The surface that the binder covers on this DUF3703 domain-containing protein from Alphaproteobacteria is made of helices and neighboring loops, and it mixes hydrophobic, polar and charged side chains.

The target's sequence: MGREIISAALAQEYRLHAEALQAGDIPSAWNHLERAHILAQAWLVPHIVSHGKMLAFAVAQRDWREAAGQILRLVLAPLGNLTGRLPFGNTGRSIVNAFAPMDIPPDLAVILTRGDE

The starting binder, a nanobody: QVQLVESGGALVQPGGSLRLSCAASGRTFSNLAMRWYRQAPGKEREWVAYIFPSGSQTLYEDSVKGRFTISRDDARNTVYLQMNSLKPEDTAVYYCAALERGGYNPRHYWGQGTQVTVSS

A model of the two together, with the target as the first chain:
């Protein structure tokens, strides 16, 4: 089932996020949350969870601008899913336009192909 | 909601070329990830090519890379599969499929299929 492939990939990205944070590698920790957002976006609950994790991380880093942006994304995510405005490849970060499509990392594109079945 | 109609399947000789079309009706074609699958007799259905809504990213199954090209024309709500250097092992029913994002879970739509036969 394609949803199981996406769920497994999400779990892996969240594990890698935690490992990067343990190692003090903040850029990698953000990168894994961004990758998780790309994977989760099509499913309402995983999409909301992805933004919740970004919010928690932004607060832990005391990045209040990012945290405010994630609060906005938490409000927008249900609307995006209901309307279908879910741009592929969007990282979900506050500096990125919430509706801008972005290129999908090639390894995630393969996973999305399998998970879309 | 979304209906898909494939066309262009034919009998062709090995080495030949064929272009399949898939017309989508309904709303939101520009938001659909479009795909081609094929099913050979006695085999499971396999994906062939995938094109994301932007049109800038495509993926191909290894056995068709360099020979098949997927493309989309959003103005005509149509996705295409250009098949070159056809081999007998490409013989199959080819299906167009769409993934529509929205709601709690994405939705999947399938066409009826079009027969491609490659034989001398």
């Amino acid at each position: 089932m394609g949803r199981e492939i996406i769920s497994a990939a999400l779990a892996q990205e969240y594990r890698l996020h935690a490992e990067a944070l343990q190692a003090g590698d903040i850029p990698s920790a953000w990168n894994h949350l961004e990758r998780a957002h790309i994977l989760a976006q099509a499913w309402l609950v995983p999409h909301i969870v992805s933004h919740g994790k970004m919010l928690a991380f932004a607060v832990a880093q005391r990045d209040w601008r990012e945290a405010a942006g994630q609060i906005l994304r938490l409000v927008l995510a249900p609307l995006g899913n209901l309307t279908g405005r879910l741009p592929f490849g969007n990282t979900g970060r506050s500096i990125v336009n919430a509706f801008a499509p972005m290129d999908i990392p090639p390894d995630l594109a393969v996973i999305l192909t399998r998970g879309d079945e | 909601q979304v209906q898909l109609v494939e066309s262009g399947g034919a009998l062709v000789q090995p080495g030949g070329s064929l272009r399949l079309s898939c017309a989508a009706s309904g709303r939101t074609f520009s938001n659909l990830a479009m795909r081609w699958y094929r099913q050979a007799p006695g085999k499971e259905r396999e994906w062939v090519a995938y094109i994301f809504p932007s049109g800038s990213q495509t993926l191909y199954e290894d056995s068709v890379k360099g020979r098949f090209t997927i493309s989309r024309d959003d103005a005509r709500n149509t996705v295409y599969l250009q098949m070159n250097s056809l081999k007998p092992e490409d013989t199959a029913v080819y299906y167009c499929a769409a993934l529509e994002r929205g709601g709690y879970n994405p939705r999947h739509y399938w066409g009826q299929g079009t027969q491609v036969t490659v034989s001398s």

A model that predicts structures supplies every pose and outcome here, and nothing is measured. Residues are numbered sequentially along each chain, without an antibody scheme. Each candidate is made from, and compared with, the best design so far, called the reference. The first reference is the starting nanobody, which has no reliable pose on the target.

Problem: What does G103Y, in the binder's CDR3 loop, do?

Solution: It ranks worse and is dropped. A flexible glycine gives way to a bulky ring, but neither design is placed with confidence, so contacts cannot explain the result.

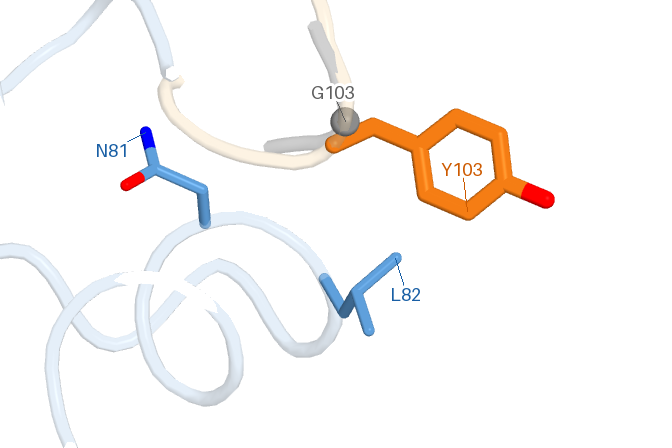
G103Y, with the old residue in gray, the new in orange, and target Asn81 and Leu82 in blue. Only one of the repeated predictions is pictured each time, with dashes for its possible hydrogen bonds; the text follows the consensus of the predictions, so the two can differ.

Problem: How does G55T+R101P+Y104G, spanning CDR2 and CDR3, fare?

Solution: It ranks better and becomes the reference. A defined pose appears: binder Thr55 rests against target Pro101 and Met102, binder Pro101 meets target Gly84 and Phe88, and binder Gly104 forms backbone-to-backbone hydrogen bonds with target Leu44 and Asn81. Proline may stiffen CDR3 while glycine lets it approach closely, though no single substitution can take the credit.

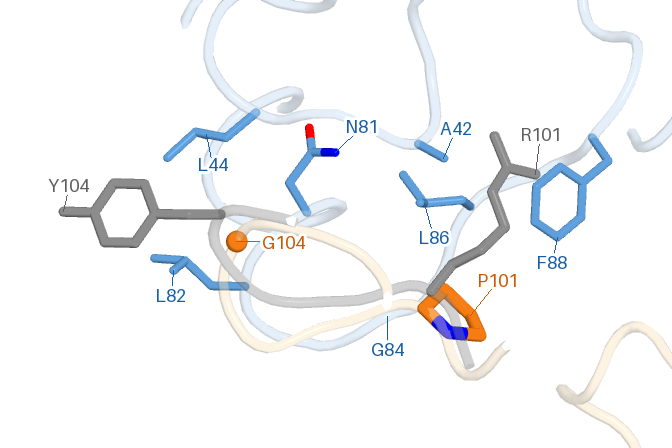
R101P+Y104G with target Leu44, Asn81, Gly84 and Phe88.

Problem: What happens with T55D+Q57R in CDR2?

Solution: Predicted affinity falls sharply, and the reference stays. Binder Gln57 lies against target Asp103 and Ile104 in the reference, hydrogen-bonding to the latter's backbone. With charges replacing it and Thr55, the pose becomes uncertain. Aspartate might be repelled by target Asp103, or arginine might fit poorly.

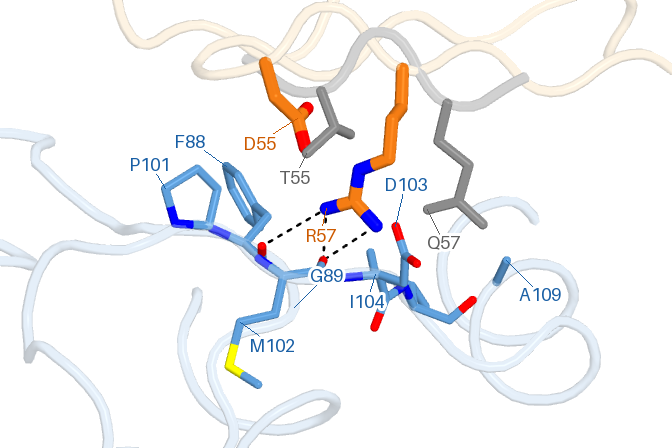
T55D+Q57R with target Pro101, Met102, Asp103 and Ile104.

Problem: Where does T55N+G104Y+N105P rank?

Solution: Far worse, so it is discarded. In the reference, binder Asn105 touches target Trp43 and bonds to the backbone of target Leu44; the candidate has no dependable placement. Tyrosine and proline could distort this close-fitting stretch of CDR3, but their effects cannot be separated from that of T55N.

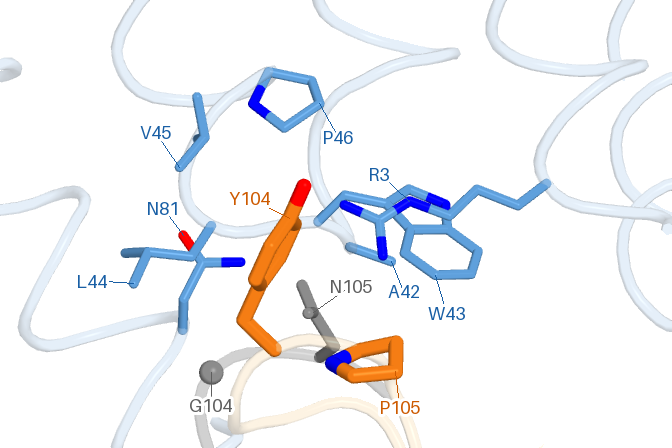
G104Y+N105P laid onto the reference pose, with target Trp43, Leu44 and Asn81.

Problem: What follows from P101S+G102H in CDR3?

Solution: The pair is predicted to destabilize the complex greatly and is set aside. It removes the proline lying on target Phe88 and a glycine that grazes target Asn81 through Gly84, and no clear pose remains. Lost rigidity or added bulk could be responsible.

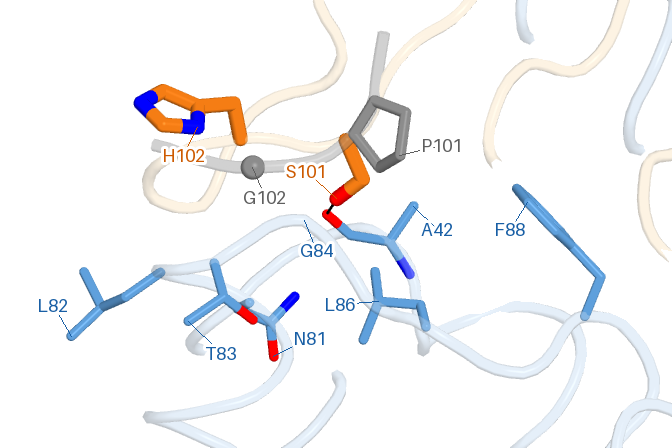
P101S+G102H with target Asn81, Leu82, Gly84 and Phe88.

Problem: How does N31F in CDR1 compare?

Solution: Predicted affinity is essentially unchanged, so Asn31 stays. The asparagine has no consistent partner here, whereas phenylalanine leans on target Arg85. An added contact need not improve a design.

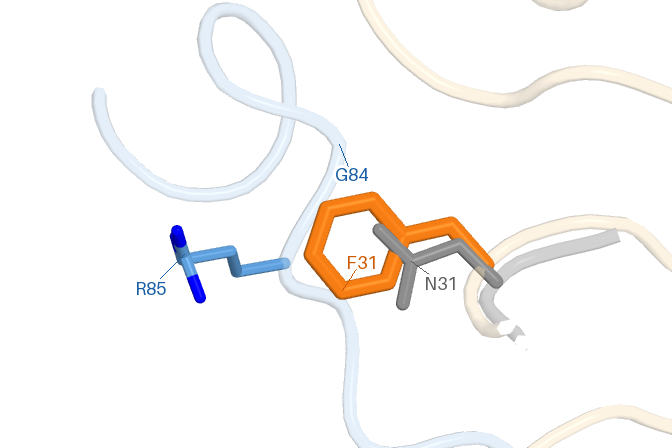
N31F with target Gly84 and Arg85.

Problem: What is the effect of G103I in CDR3?

Solution: It is computed to be strongly unfavorable and is not kept. Binder Gly103 makes backbone hydrogen bonds with target Asn81 and Leu82, and with isoleucine the binder cannot be placed reliably. This loop arrangement may not accommodate a branched side chain.

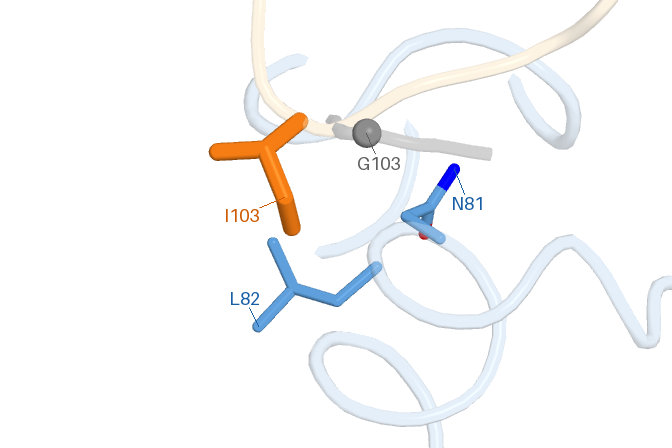
G103I laid onto the reference pose, with target Asn81 and Leu82.

Problem: What about N105G+H108K, farther along CDR3?

Solution: The candidate ranks worse, leaving the reference in place. Binder Asn105 engages target Trp43 and Leu44 beforehand, and binder His108 touches target Asp116; afterward the pose is unresolved. Losing the asparagine side chain may matter, but either substitution could be at fault.

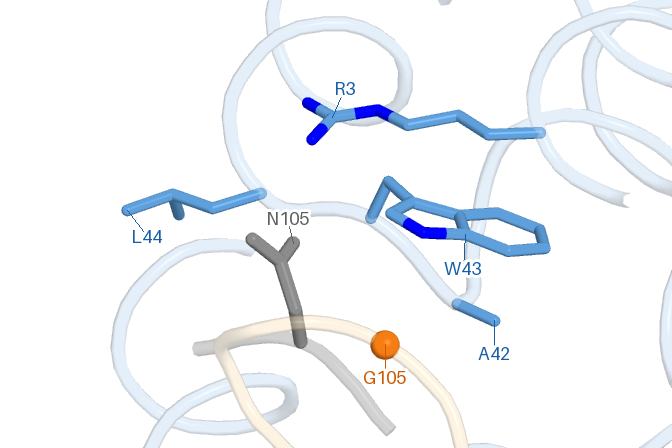
N105G with target Trp43 and Leu44.

Problem: Which way does L59I+G102D move the prediction?

Solution: Predicted affinity falls steeply, and both are dropped. In the reference, CDR2's Leu59 sits on target Ala109, and CDR3's Gly102 skims target Asn81 through Gly84. The candidate lacks a trustworthy pose, perhaps because aspartate crowds that stretch or isoleucine packs differently.

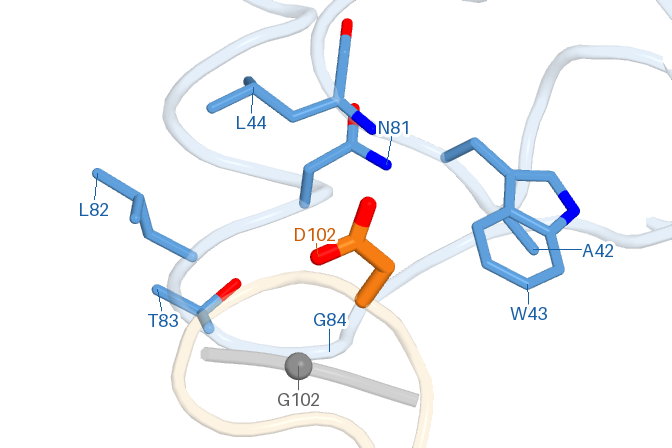
G102D laid onto the reference pose, with target Asn81 through Gly84.

Problem: What does S54G+L99S, in CDR2 and CDR3, bring?

Solution: It is predicted to stabilize the complex and becomes the reference. Binder Ser99 hydrogen-bonds to target Asp116, which leucine only presses against, and a hydroxyl plausibly suits that carboxylate better. Binder Gly54 eases away from target Pro101, while binder Thr55 gains a hydrogen bond to target Asp103. CDR3 also loses backbone bonds, from its Gly103 to target Asn81 and Leu82 and from its Gly104 to target Leu44.

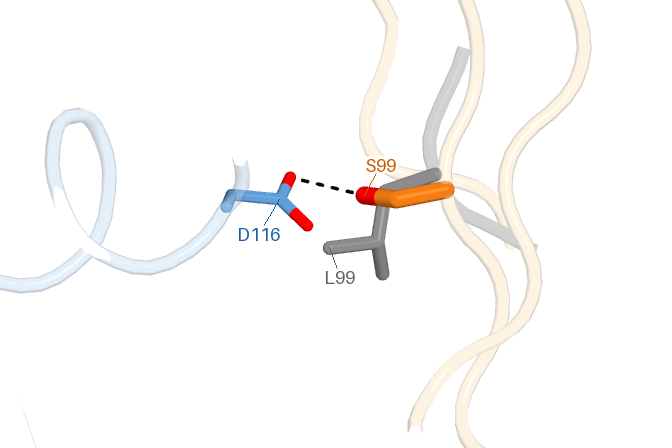
L99S with target Asp116.

Problem: What does G103I do in this reference?

Solution: Predicted affinity rises, and Ile103 is carried forward. Where glycine now only brushes target Leu44 and Leu82, isoleucine nestles against both and bonds backbone to backbone with Leu44. Binder Gly102 gains a hydrogen bond to target Asn81, though binder Thr55 loses its bond to target Asp103. The same substitution ranks far worse before S54G+L99S, which suggests that the rearranged loop makes room for it.

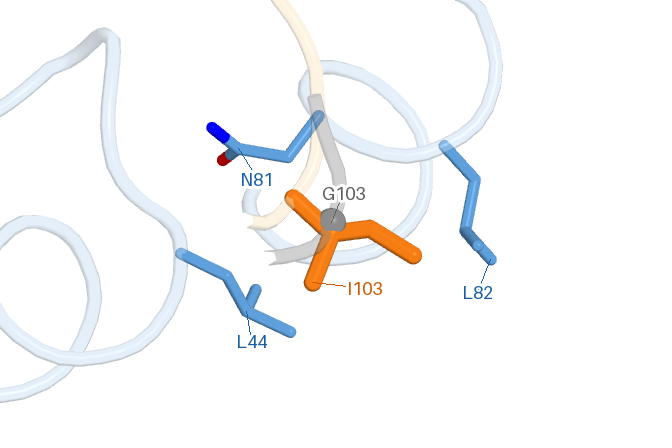
G103I with target Leu44, Asn81 and Leu82.

Problem: What if S99L restores the leucine in CDR3?

Solution: The reversal ranks far worse, so serine stays. The hydrogen bond to target Asp116 gives way to simple packing, binder His108 loses its own bond to that aspartate, and binder Gly102 and Ile103 lose their backbone bonds. This isolates position 99 and supports the value of a small polar group there.

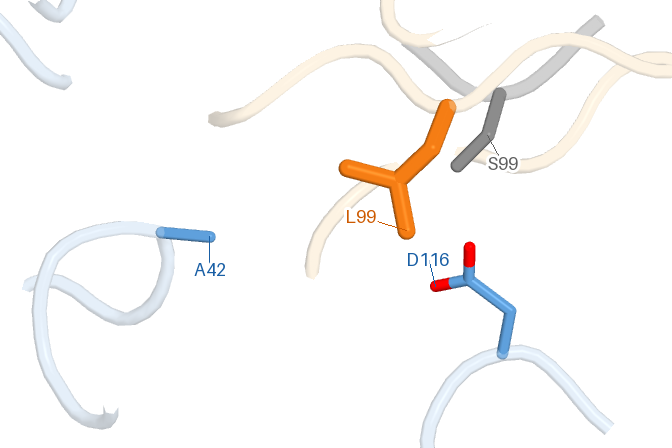
S99L with target Ala42 and Asp116.

Problem: How does the design respond to G54A in CDR2?

Solution: The substitution is computed to be highly unfavorable, and glycine is retained. Alanine contacts target Pro101 more fully, yet binder Gly102 loses its bond to target Asn81. Local contacts do not explain so large a penalty; glycine may permit a backbone turn that alanine resists.

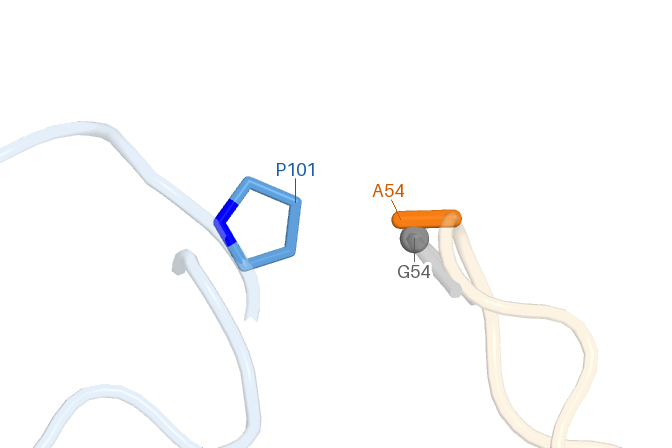
G54A with target Pro101.

Problem: What does H108K in CDR3 do alone?

Solution: It is computed to be favorable and joins the reference. Histidine hydrogen-bonds to target Asp116 and touches target Glu117; lysine forms a salt bridge with Asp116 and bonds to its backbone. The binder's framework Trp47 also meets target Thr113. A positive charge seems to suit this acidic patch, so the result for N105G+H108K may reflect N105G or the different reference.

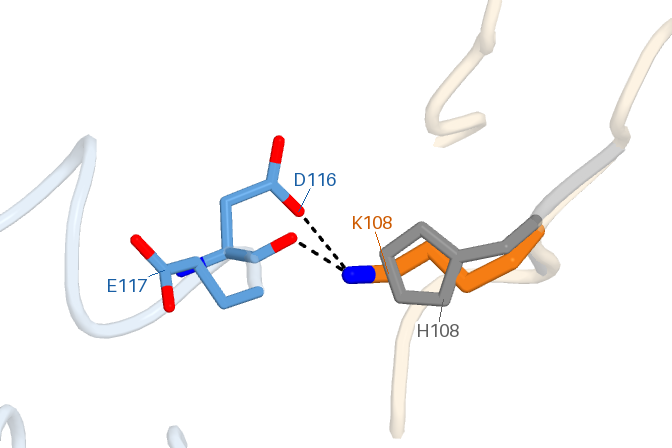
H108K with target Asp116 and Glu117.

Problem: How does G104N in CDR3 turn out?

Solution: It ranks far worse and is rejected. This residue's backbone hydrogen bond switches from target Trp43 to target Arg3. The loop probably prefers glycine's freedom here, consistent with the candidates that remove or restore tyrosine.

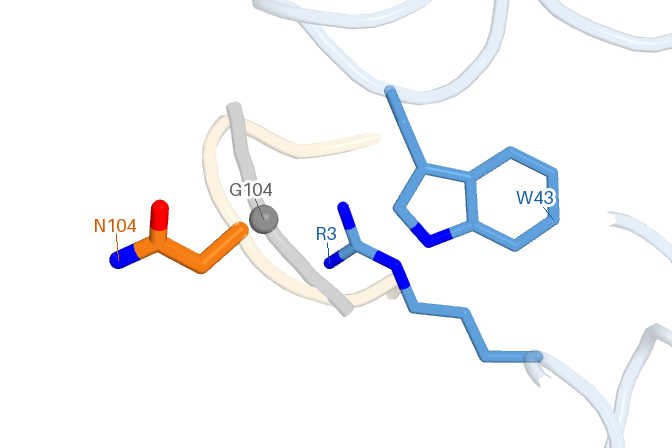
G104N with target Arg3 and Trp43.

Problem: What comes of P53I in CDR2?

Solution: Predicted affinity falls a long way, so proline remains. Binder Pro53 lies against target Phe88, whereas isoleucine finds no lasting contact. Binder Pro101 also leaves that ring, and binder Arg35 loses its bond to target Thr113. Binder Ala33 and Thr55 reach the ring instead, apparently without compensating.

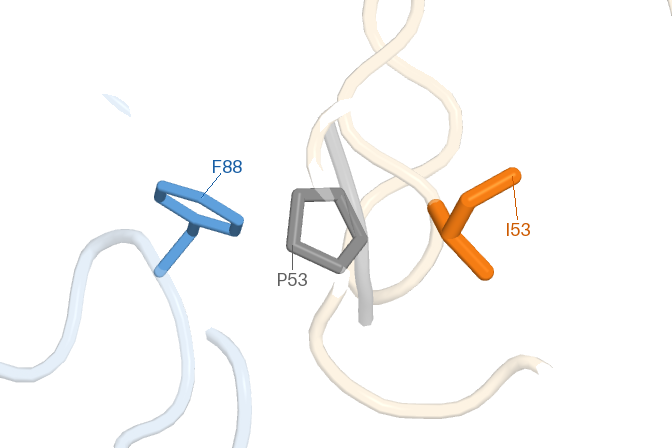
P53I with target Phe88.

Problem: What does P101T in CDR3 change?

Solution: It is predicted to destabilize the complex severely and is not adopted. Threonine keeps proline's contacts with target Leu86 and Phe88 and adds target Ala42, but binder Gly102 and Ile103 lose their backbone bonds. Proline's value may lie in shaping the loop beyond it.

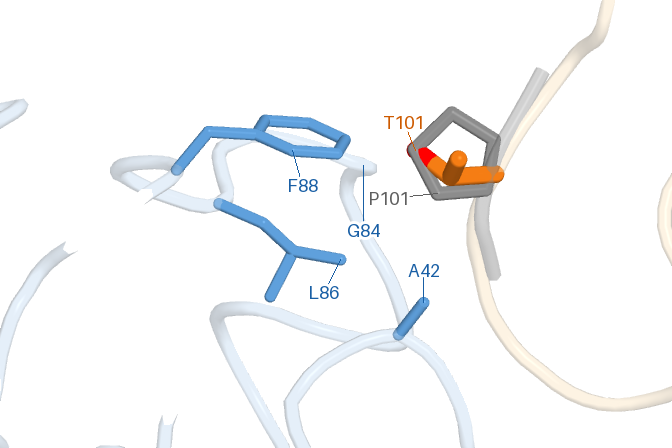
P101T with target Ala42, Leu86 and Phe88.

The best design overall carries S54G+G55T+L99S+R101P+G103I+Y104G+H108K. It ranks far better than the start and has a confidently predicted interface.

Its sequence: QVQLVESGGALVQPGGSLRLSCAASGRTFSNLAMRWYRQAPGKEREWVAYIFPGTSQTLYEDSVKGRFTISRDDARNTVYLQMNSLKPEDTAVYYCAASEPGIGNPRKYWGQGTQVTVSS

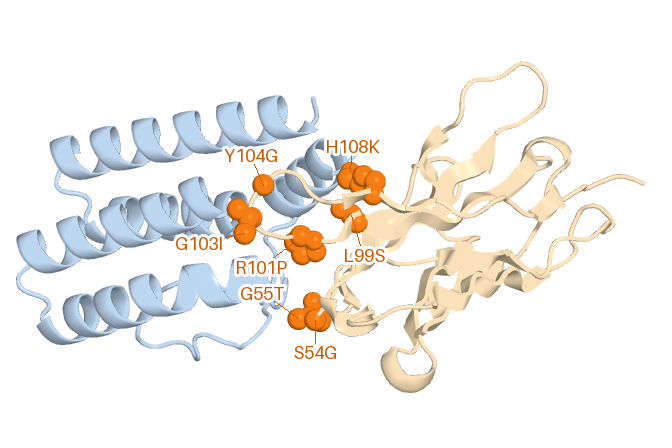
The final complex, with the target pale blue, the binder pale orange, and side chains that differ from the start as orange spheres.

The predictions favor polar and positive partners for the target's acidic end: binder Ser99, Tyr50 and Lys108 at target Asp116, and binder Arg35 at target Glu117. Elsewhere they favor hydrophobic packing, with binder Pro53 and Pro101 on target Phe88 and, once S54G+L99S is present, binder Ile103 on target Leu44 and Leu82. In CDR2, Phe52 and Leu59 cover the target helix around Ala109, while the uncharged Thr55 and Gln57 follow the preceding loop. Binder Asn105 and Pro106 engage target Trp43.

The predictions also favor glycine at binder positions 54 and 104 and, less certainly, 102. They disfavor leucine at 99, replacing the prolines at 53 or 101, and charging 55 and 57 together. Above all, they favor side chains that suit the current shape of CDR3, since extra contacts repeatedly fail to offset the loss of its backbone bonds to target Asn81 or Leu44.